The starting design was a 90-residue minibinder that sat against the minor capsid protein of Peptostreptococcus by pairing strands with it in two places.

Target sequence: MTKVKVEITLNQEVIDKIKSAATPTLEMAMDALATEIESKQVVPFRDGILKDSEHHGVVDNEGYISWDTPYARRLYYHPEYNFSKDKHINARGLWCDYWQYGDGRKWLANTVGIFLKMNSGGVIK

Starting binder sequence: SYKKLVEKLAKEFKGKQDIKVDDDDGNSVTFKVGINTEKFKKKMEKLAKKFEKKIEKKLEEKFGDEDKEIDLKIEMFKDDPEEVVKKILQ

A model of the two together, with the target as the first chain:
Amino acid sequence: MTKVKVEITLNQEVIDKIKSAATPTLEMAMDALATEIESKQVVPFRDGILKDSEHHGVVDNEGYISWDTPYARRLYYHPEYNFSKDKHINARGLWCDYWQYGDGRKWLANTVGIFLKMNSGGVIK
Amino acid sequence: SYKKLVEKLAKEFKGKQDIKVDDDDGNSVTFKVGINTEKFKKKMEKLAKKFEKKIEKKLEEKFGDEDKEIDLKIEMFKDDPEEVVKKILQ
């Protein structure tokens, strides 16, 4: 009797706008993350070599933030060390854990979402 | 609603957060964040298929005794499928 066919299509131009928003979104998010981590004063800080080794950006459509010293890994994986609190009151090992898990992860996801909305040309509202 | 589901999926562009040790010539701590646009596209395609079936069933129920052909094309992100169906059903 009655035949019904419904087709819902994705607008490719819209999808392309979302794809093109990823890199600028990640650039803004890594800048915000770097500022957020610095504000928390969690990176071990004695002479500043580890802290000042920080750099961030986007490579191959993936955001990163990195600390590069001969001892970065050692300090990161030994939270039982006594870290000087003279300059960074919250100096610790595993200084990225807050943003990898828990409330910090939620903050990061929300921050990425805000920038994605800004950079999507109105597609994500 | 449909609009809120689309917005929620957009926010579920979760960063891929990873900590890696670079073994090349030094020790580094690197935290990585990614946006998976292909996963977003696939989720939207699945949502579209679910709504296609839901709308087809509703229209068949309303107009099943009539001798009609209904061919409805909806563009996601331009049209709200739920609003389109509401206008058809009155």

The binder's second strand paired with target Gly63 to Trp67 and turned hydrophobic side chains toward the neighbouring helices. Its third strand ran along target Lys3 to Thr9, a segment also covered by its second helix. All structures and outcomes here were computed predictions, untested by experiment. Each design was compared with its parent, the best design up to that point.

## Design 1: p.Phe77Tyr

Binder Phe77, in a loop, rested against target Val14. The tyrosine variant looked about level with the parent in predicted binding and was not kept. Tyr77 still touched Val14, suggesting that the added hydroxyl mattered little.

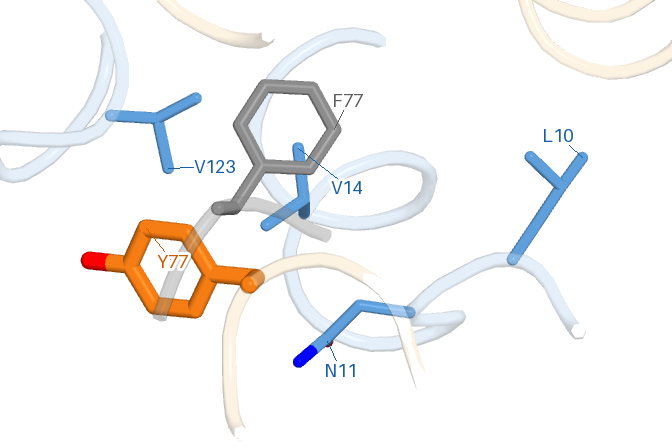
The p.Phe77Tyr change, with the old side chain gray, the new one orange, and target Leu10, Asn11, Val14 and Val123 blue. In every panel, a dashed line is a polar contact in that particular model; the description keeps to bonds found in a majority of the models.

## Design 2: p.Phe31Thr and p.Glu45Asp

Binder Phe31, on the second strand, lay among target Leu33, Ile65, Cys96, Trp99, Gln100 and Leu108, while second-helix Glu45 touched target Leu10. Predicted binding held steady, and the parent stayed. Thr31 retained only the packing and backbone hydrogen bond with Ile65, and Asp45 grazed Leu10. The contacts did not explain why so much packing was dispensable.

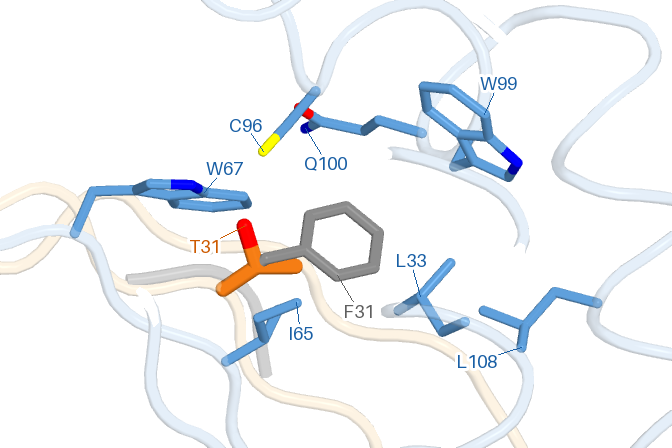
The p.Phe31Thr change with target Ile65, Cys96, Trp99 and Leu108.

## Design 3: p.Ala10Gly and p.Phe63Val

Binder Ala10, in the first helix, had no steady target contact; second-helix Phe63 touched target Thr2 and bonded to it through its backbone. The model left affinity roughly where it was, and neither change was kept. Gly10 brushed target Ile124, and Val63 met Thr2 without the hydrogen bond, which apparently contributed little.

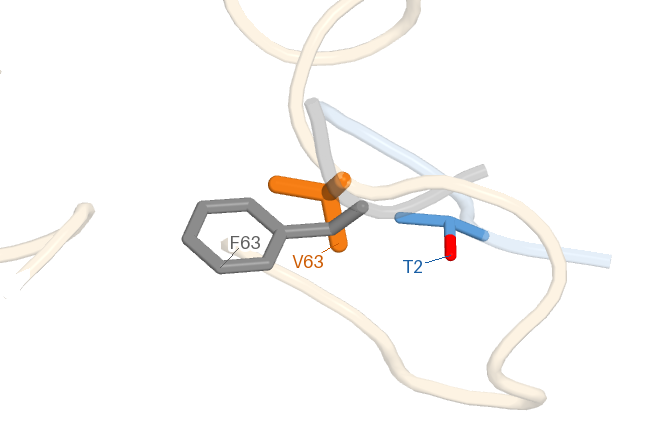
The p.Phe63Val change with target Thr2, the old binder overlaid on the new pose.

## Design 4: p.Phe31Leu

Leucine replaced the binder ring lodged between target Ile65, Trp99 and their neighbours. The variant appeared no better or worse in the prediction and was set aside. Leu31 touched only target Ile65 and Cys96 but, like threonine, preserved the strand pairing, which may have mattered more than filling the pocket.

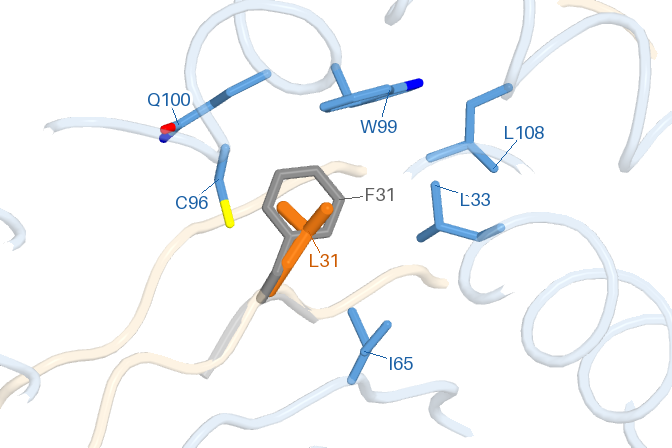
The p.Phe31Leu change with target Leu33, Ile65, Cys96 and Trp99.

## Design 5: p.Phe13Leu and p.Glu45Leu

Binder Phe13, in the first helix, contacted target Ile18, Leu116 and Ile124, and binder Glu45 met target Leu10. Predicted binding improved, and this design became the parent. Leu13 kept only Leu116, while Leu45 scarcely reached Leu10. These sparser contacts did not account for the gain, and neither change could be credited alone.

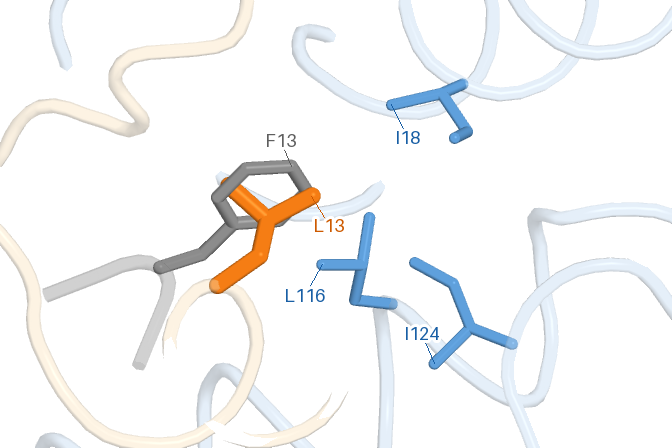
The p.Phe13Leu change with target Ile18, Leu116 and Ile124.

## Design 6: p.Gly15Phe and p.Ile70Ser

Binder Gly15, in the first helix, lacked a stable partner; third-strand Ile70 lay against target Thr2 and Val4 and paired with Lys3 and Lys5. The model put affinity lower than before, and both changes were dropped. Phe15 reached target Arg105, Leu108 and Ala109, but Ser70 kept only the backbone bond to Lys5. A loosened strand plausibly outweighed the added packing.

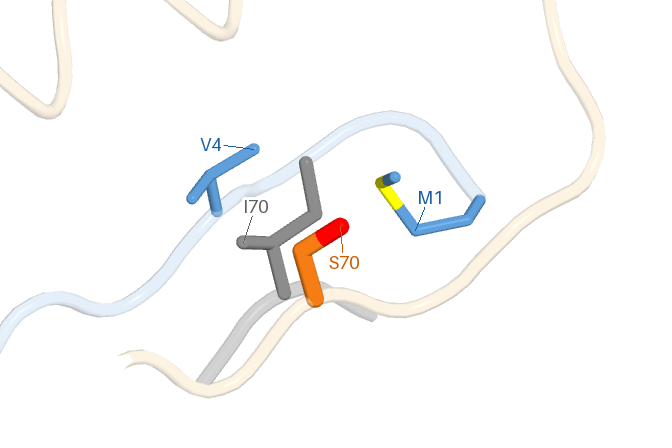
The p.Ile70Ser change with target Met1 and Val4, the old binder overlaid on the new pose.

## Design 7: p.Tyr2Ala and p.Val33Asn

Binder Tyr2, in the first helix, made no lasting target contact, whereas second-strand Val33 nestled against target Leu26 and Met30. The variant looked like a step backward in predicted binding and was discarded. Ala2 remained unengaged, and Asn33 stayed paired with target Gly63 but shifted its packing to Leu108. Placing a polar amide among hydrophobic residues was probably costly, although p.Tyr2Ala may have contributed.

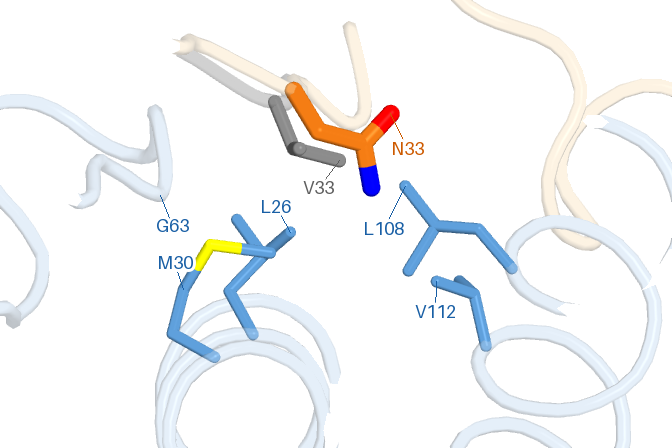
The p.Val33Asn change with target Leu26, Met30, Gly63 and Leu108.

## Design 8: p.Lys68Leu

Binder Lys68, on the third strand, shared a backbone hydrogen bond with target Lys3. Computed binding deteriorated, so lysine stayed. Leu68 preserved that bond and added packing and a backbone bond to target Thr2, leaving the decline unexplained by the contacts.

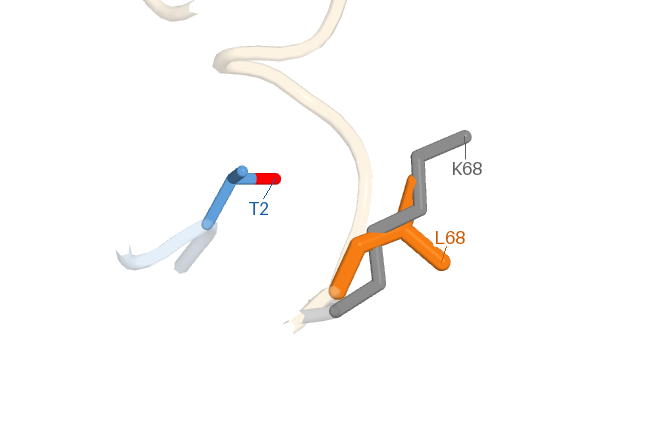
The p.Lys68Leu change with target Thr2, the old binder overlaid on the new pose.

## Design 9: p.Phe31Tyr

This change added a hydroxyl to the binder ring enclosed by target residues including Ile65 and Trp99. Modelled affinity remained about the same, and the parent stood. Tyr31 kept the ring's contacts and hydrogen-bonded to the Trp99 backbone, consistent with a position largely indifferent to the side chains tried.

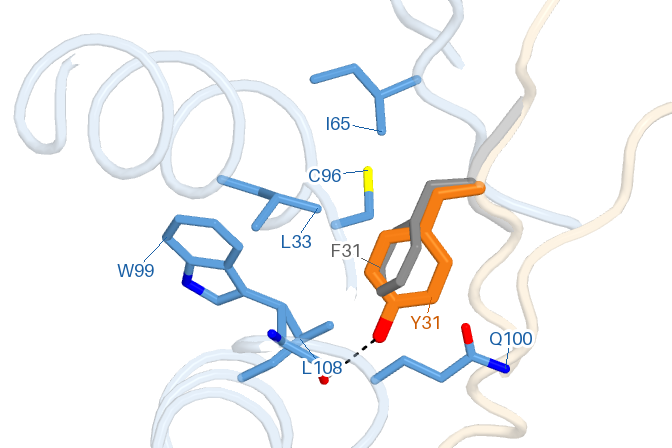
The p.Phe31Tyr change with target Ile65, Trp99, Gln100 and Leu108.

## Design 10: p.Met76Ile

Binder Met76, in the loop after the third strand, touched target Ile8 and Leu10 and paired with Thr9. The variant appeared to be a setback in predicted binding and was not retained. Ile76 had the same partners, so the contacts offered no reason; a β-branched residue may have fitted less comfortably than flexible methionine.

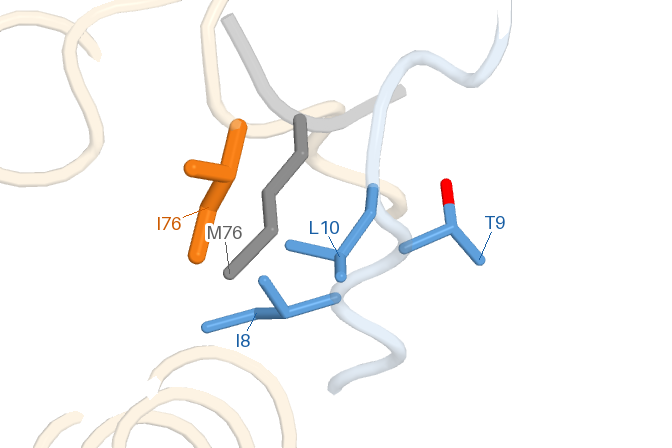
The p.Met76Ile change with target Ile8, Thr9 and Leu10.

## Design 11: p.Ile19Val and p.Ile74Leu

In the parent, first-strand Ile19 contacted target Arg105 and Leu108; third-strand Ile74 touched target Ile8 and paired with Glu7 and Thr9. Predicted binding strengthened, and both changes were carried forward. Val19 met target Gln100 and Arg105, while Leu74 kept the existing contacts and added a backbone bond to Thr9. Binder Leu13, Thr30 and Val33 also gained target Ile18, Tyr64 and Leu108, respectively, suggesting that the pair let the interface settle more closely.

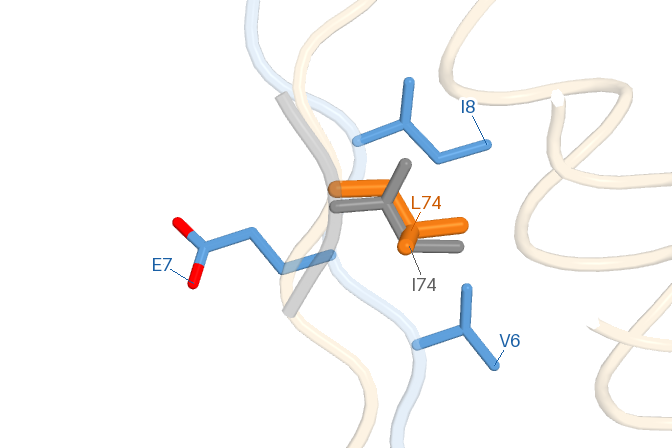
The p.Ile74Leu change with target Val6, Glu7 and Ile8.

## Design 12: p.Ala10Phe

Binder Ala10 only skimmed target Ile124. The model placed affinity higher with phenylalanine, making this the new parent. Phe10 lay against Ile124, and binder Ile35 gained target Leu116, although some contacts elsewhere lapsed. The ring probably bridged a hydrophobic gap that alanine and glycine were too small to span.

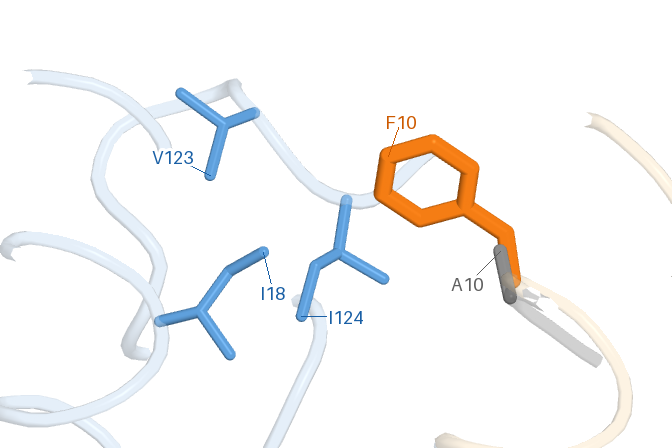
The p.Ala10Phe change with target Ile18, Val123 and Ile124.

## Design 13: p.Val21Ala and p.Leu45Pro

Binder Val21, on the first strand, touched target Tyr76, and binder Leu45 now rested on target Leu10. The variant looked like a large step backward in predicted binding and was rejected. Ala21 met target Arg73 instead, while Pro45 still touched Leu10. Proline, lacking an amide hydrogen, may have disturbed the second helix, though its effect could not be separated from the lost Tyr76 contact.

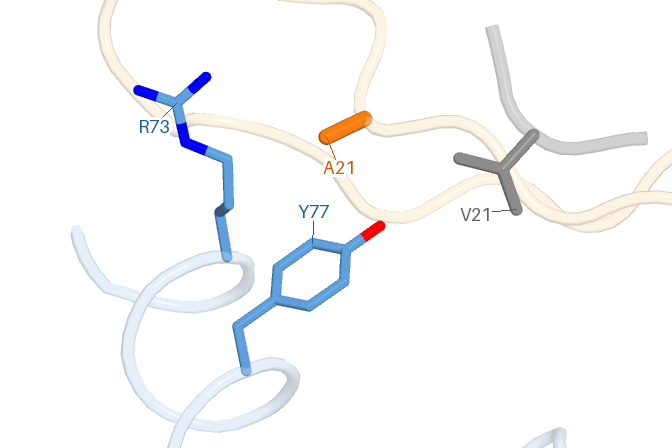
The p.Val21Ala change with target Arg73 and Tyr77, the old binder overlaid on the new pose.

## Design 14: p.Ser28Tyr and p.Glu52Trp

Binder Ser28, in a loop, hydrogen-bonded to target Asp68; second-helix Glu52 lay along target Val6 to Ile8 and bonded to the Ile8 backbone. Computed binding weakened, and the parent was retained. Tyr28 still touched Asp68, and Trp52 touched Val6 and Ile8, but both hydrogen bonds disappeared. Aromatic bulk seemingly could not replace them.

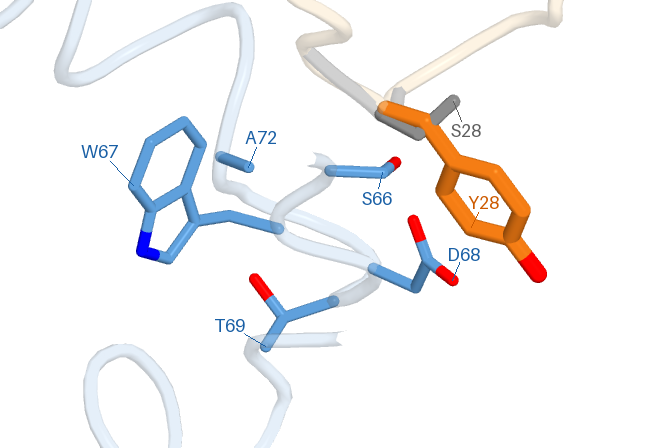
The p.Ser28Tyr change with target Ser66, Trp67, Asp68 and Thr69.

## Design 15: p.Lys20Thr and p.Leu74Ser

Binder Lys20, on the first strand, lightly brushed target Glu62 and Gln100, while binder Leu74 sat against target Ile8. The model put affinity far below the parent's, and neither change survived. Thr20 grazed Gln100, and Ser74 kept its strand pairing but lost Ile8. That missing hydrophobic contact was the likelier cause, though it was not tested alone.

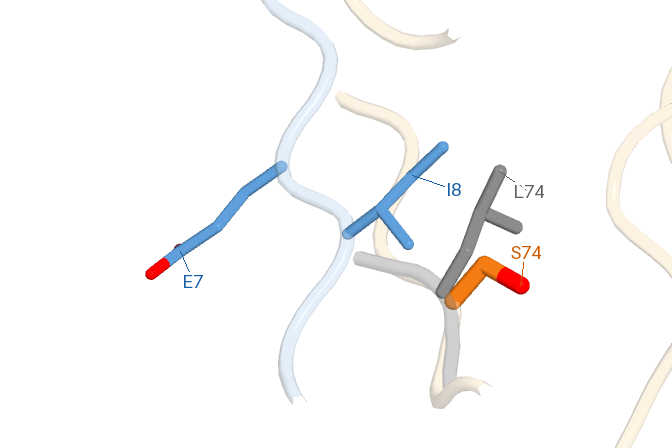
The p.Leu74Ser change with target Glu7 and Ile8.

## Design 16: p.Val33Gln and p.Lys41Ser

Binder Val33 contacted target Leu26 and Met30, and second-helix Lys41 lay near the like-charged target Lys19. The variant appeared much worse in predicted binding and was dropped. Gln33 touched target Met30, Leu108 and Val112 but lost Leu26, while Ser41 made only glancing contacts. As with asparagine, an amide at position 33 probably suited this hydrophobic patch poorly, outweighing any relief of charge repulsion.

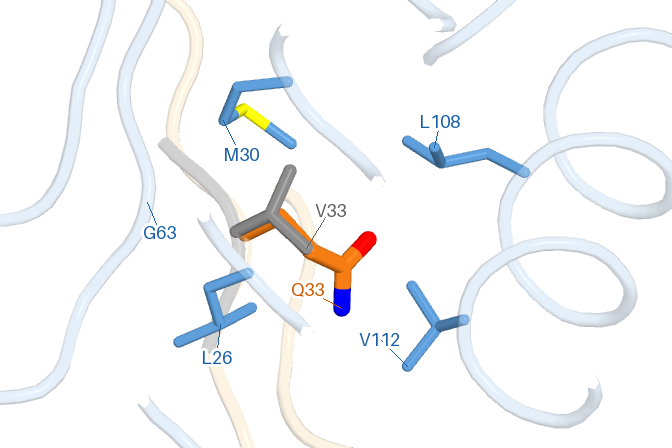
The p.Val33Gln change with target Leu26, Met30, Leu108 and Val112.

## The preferred interface

Design 12 was the best overall, with far better predicted binding than the start. It carried p.Ala10Phe, p.Phe13Leu, p.Ile19Val, p.Glu45Leu and p.Ile74Leu.

Final binder sequence: SYKKLVEKLFKELKGKQDVKVDDDDGNSVTFKVGINTEKFKKKMLKLAKKFEKKIEKKLEEKFGDEDKEIDLKLEMFKDDPEEVVKKILQ

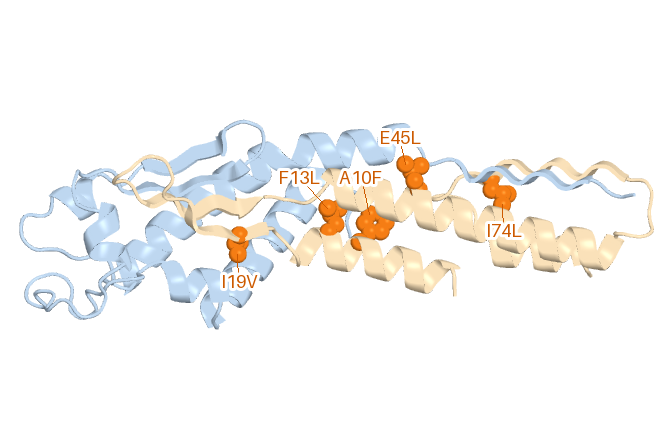
The final complex, with the target pale blue, the binder pale orange, and side chains differing from the start as orange spheres.

The predictions favoured a binder that kept both strand pairings and backed them with hydrophobic side chains: Val33 against target Leu26 and Met30, Ile70 against target Val4, and Leu74 and Met76 against target Ile8. They also favoured a large hydrophobic residue at binder position 10, reaching target Ile124, the only gain traced to a single change. Binder Leu13 with Leu45, and Val19 with Leu74, were supported only as pairs. Hydrogen-bonding Ser28 and Glu52 in the binder appeared worth preserving, as did Val21, whereas position 31 tolerated threonine, leucine and tyrosine.

The predictions disfavoured leucine at binder position 68 and isoleucine at 76, even though neither lost a contact. On the evidence of paired changes, they also argued against polar side chains at 33, 70 and 74, and against proline at 45 within the second helix.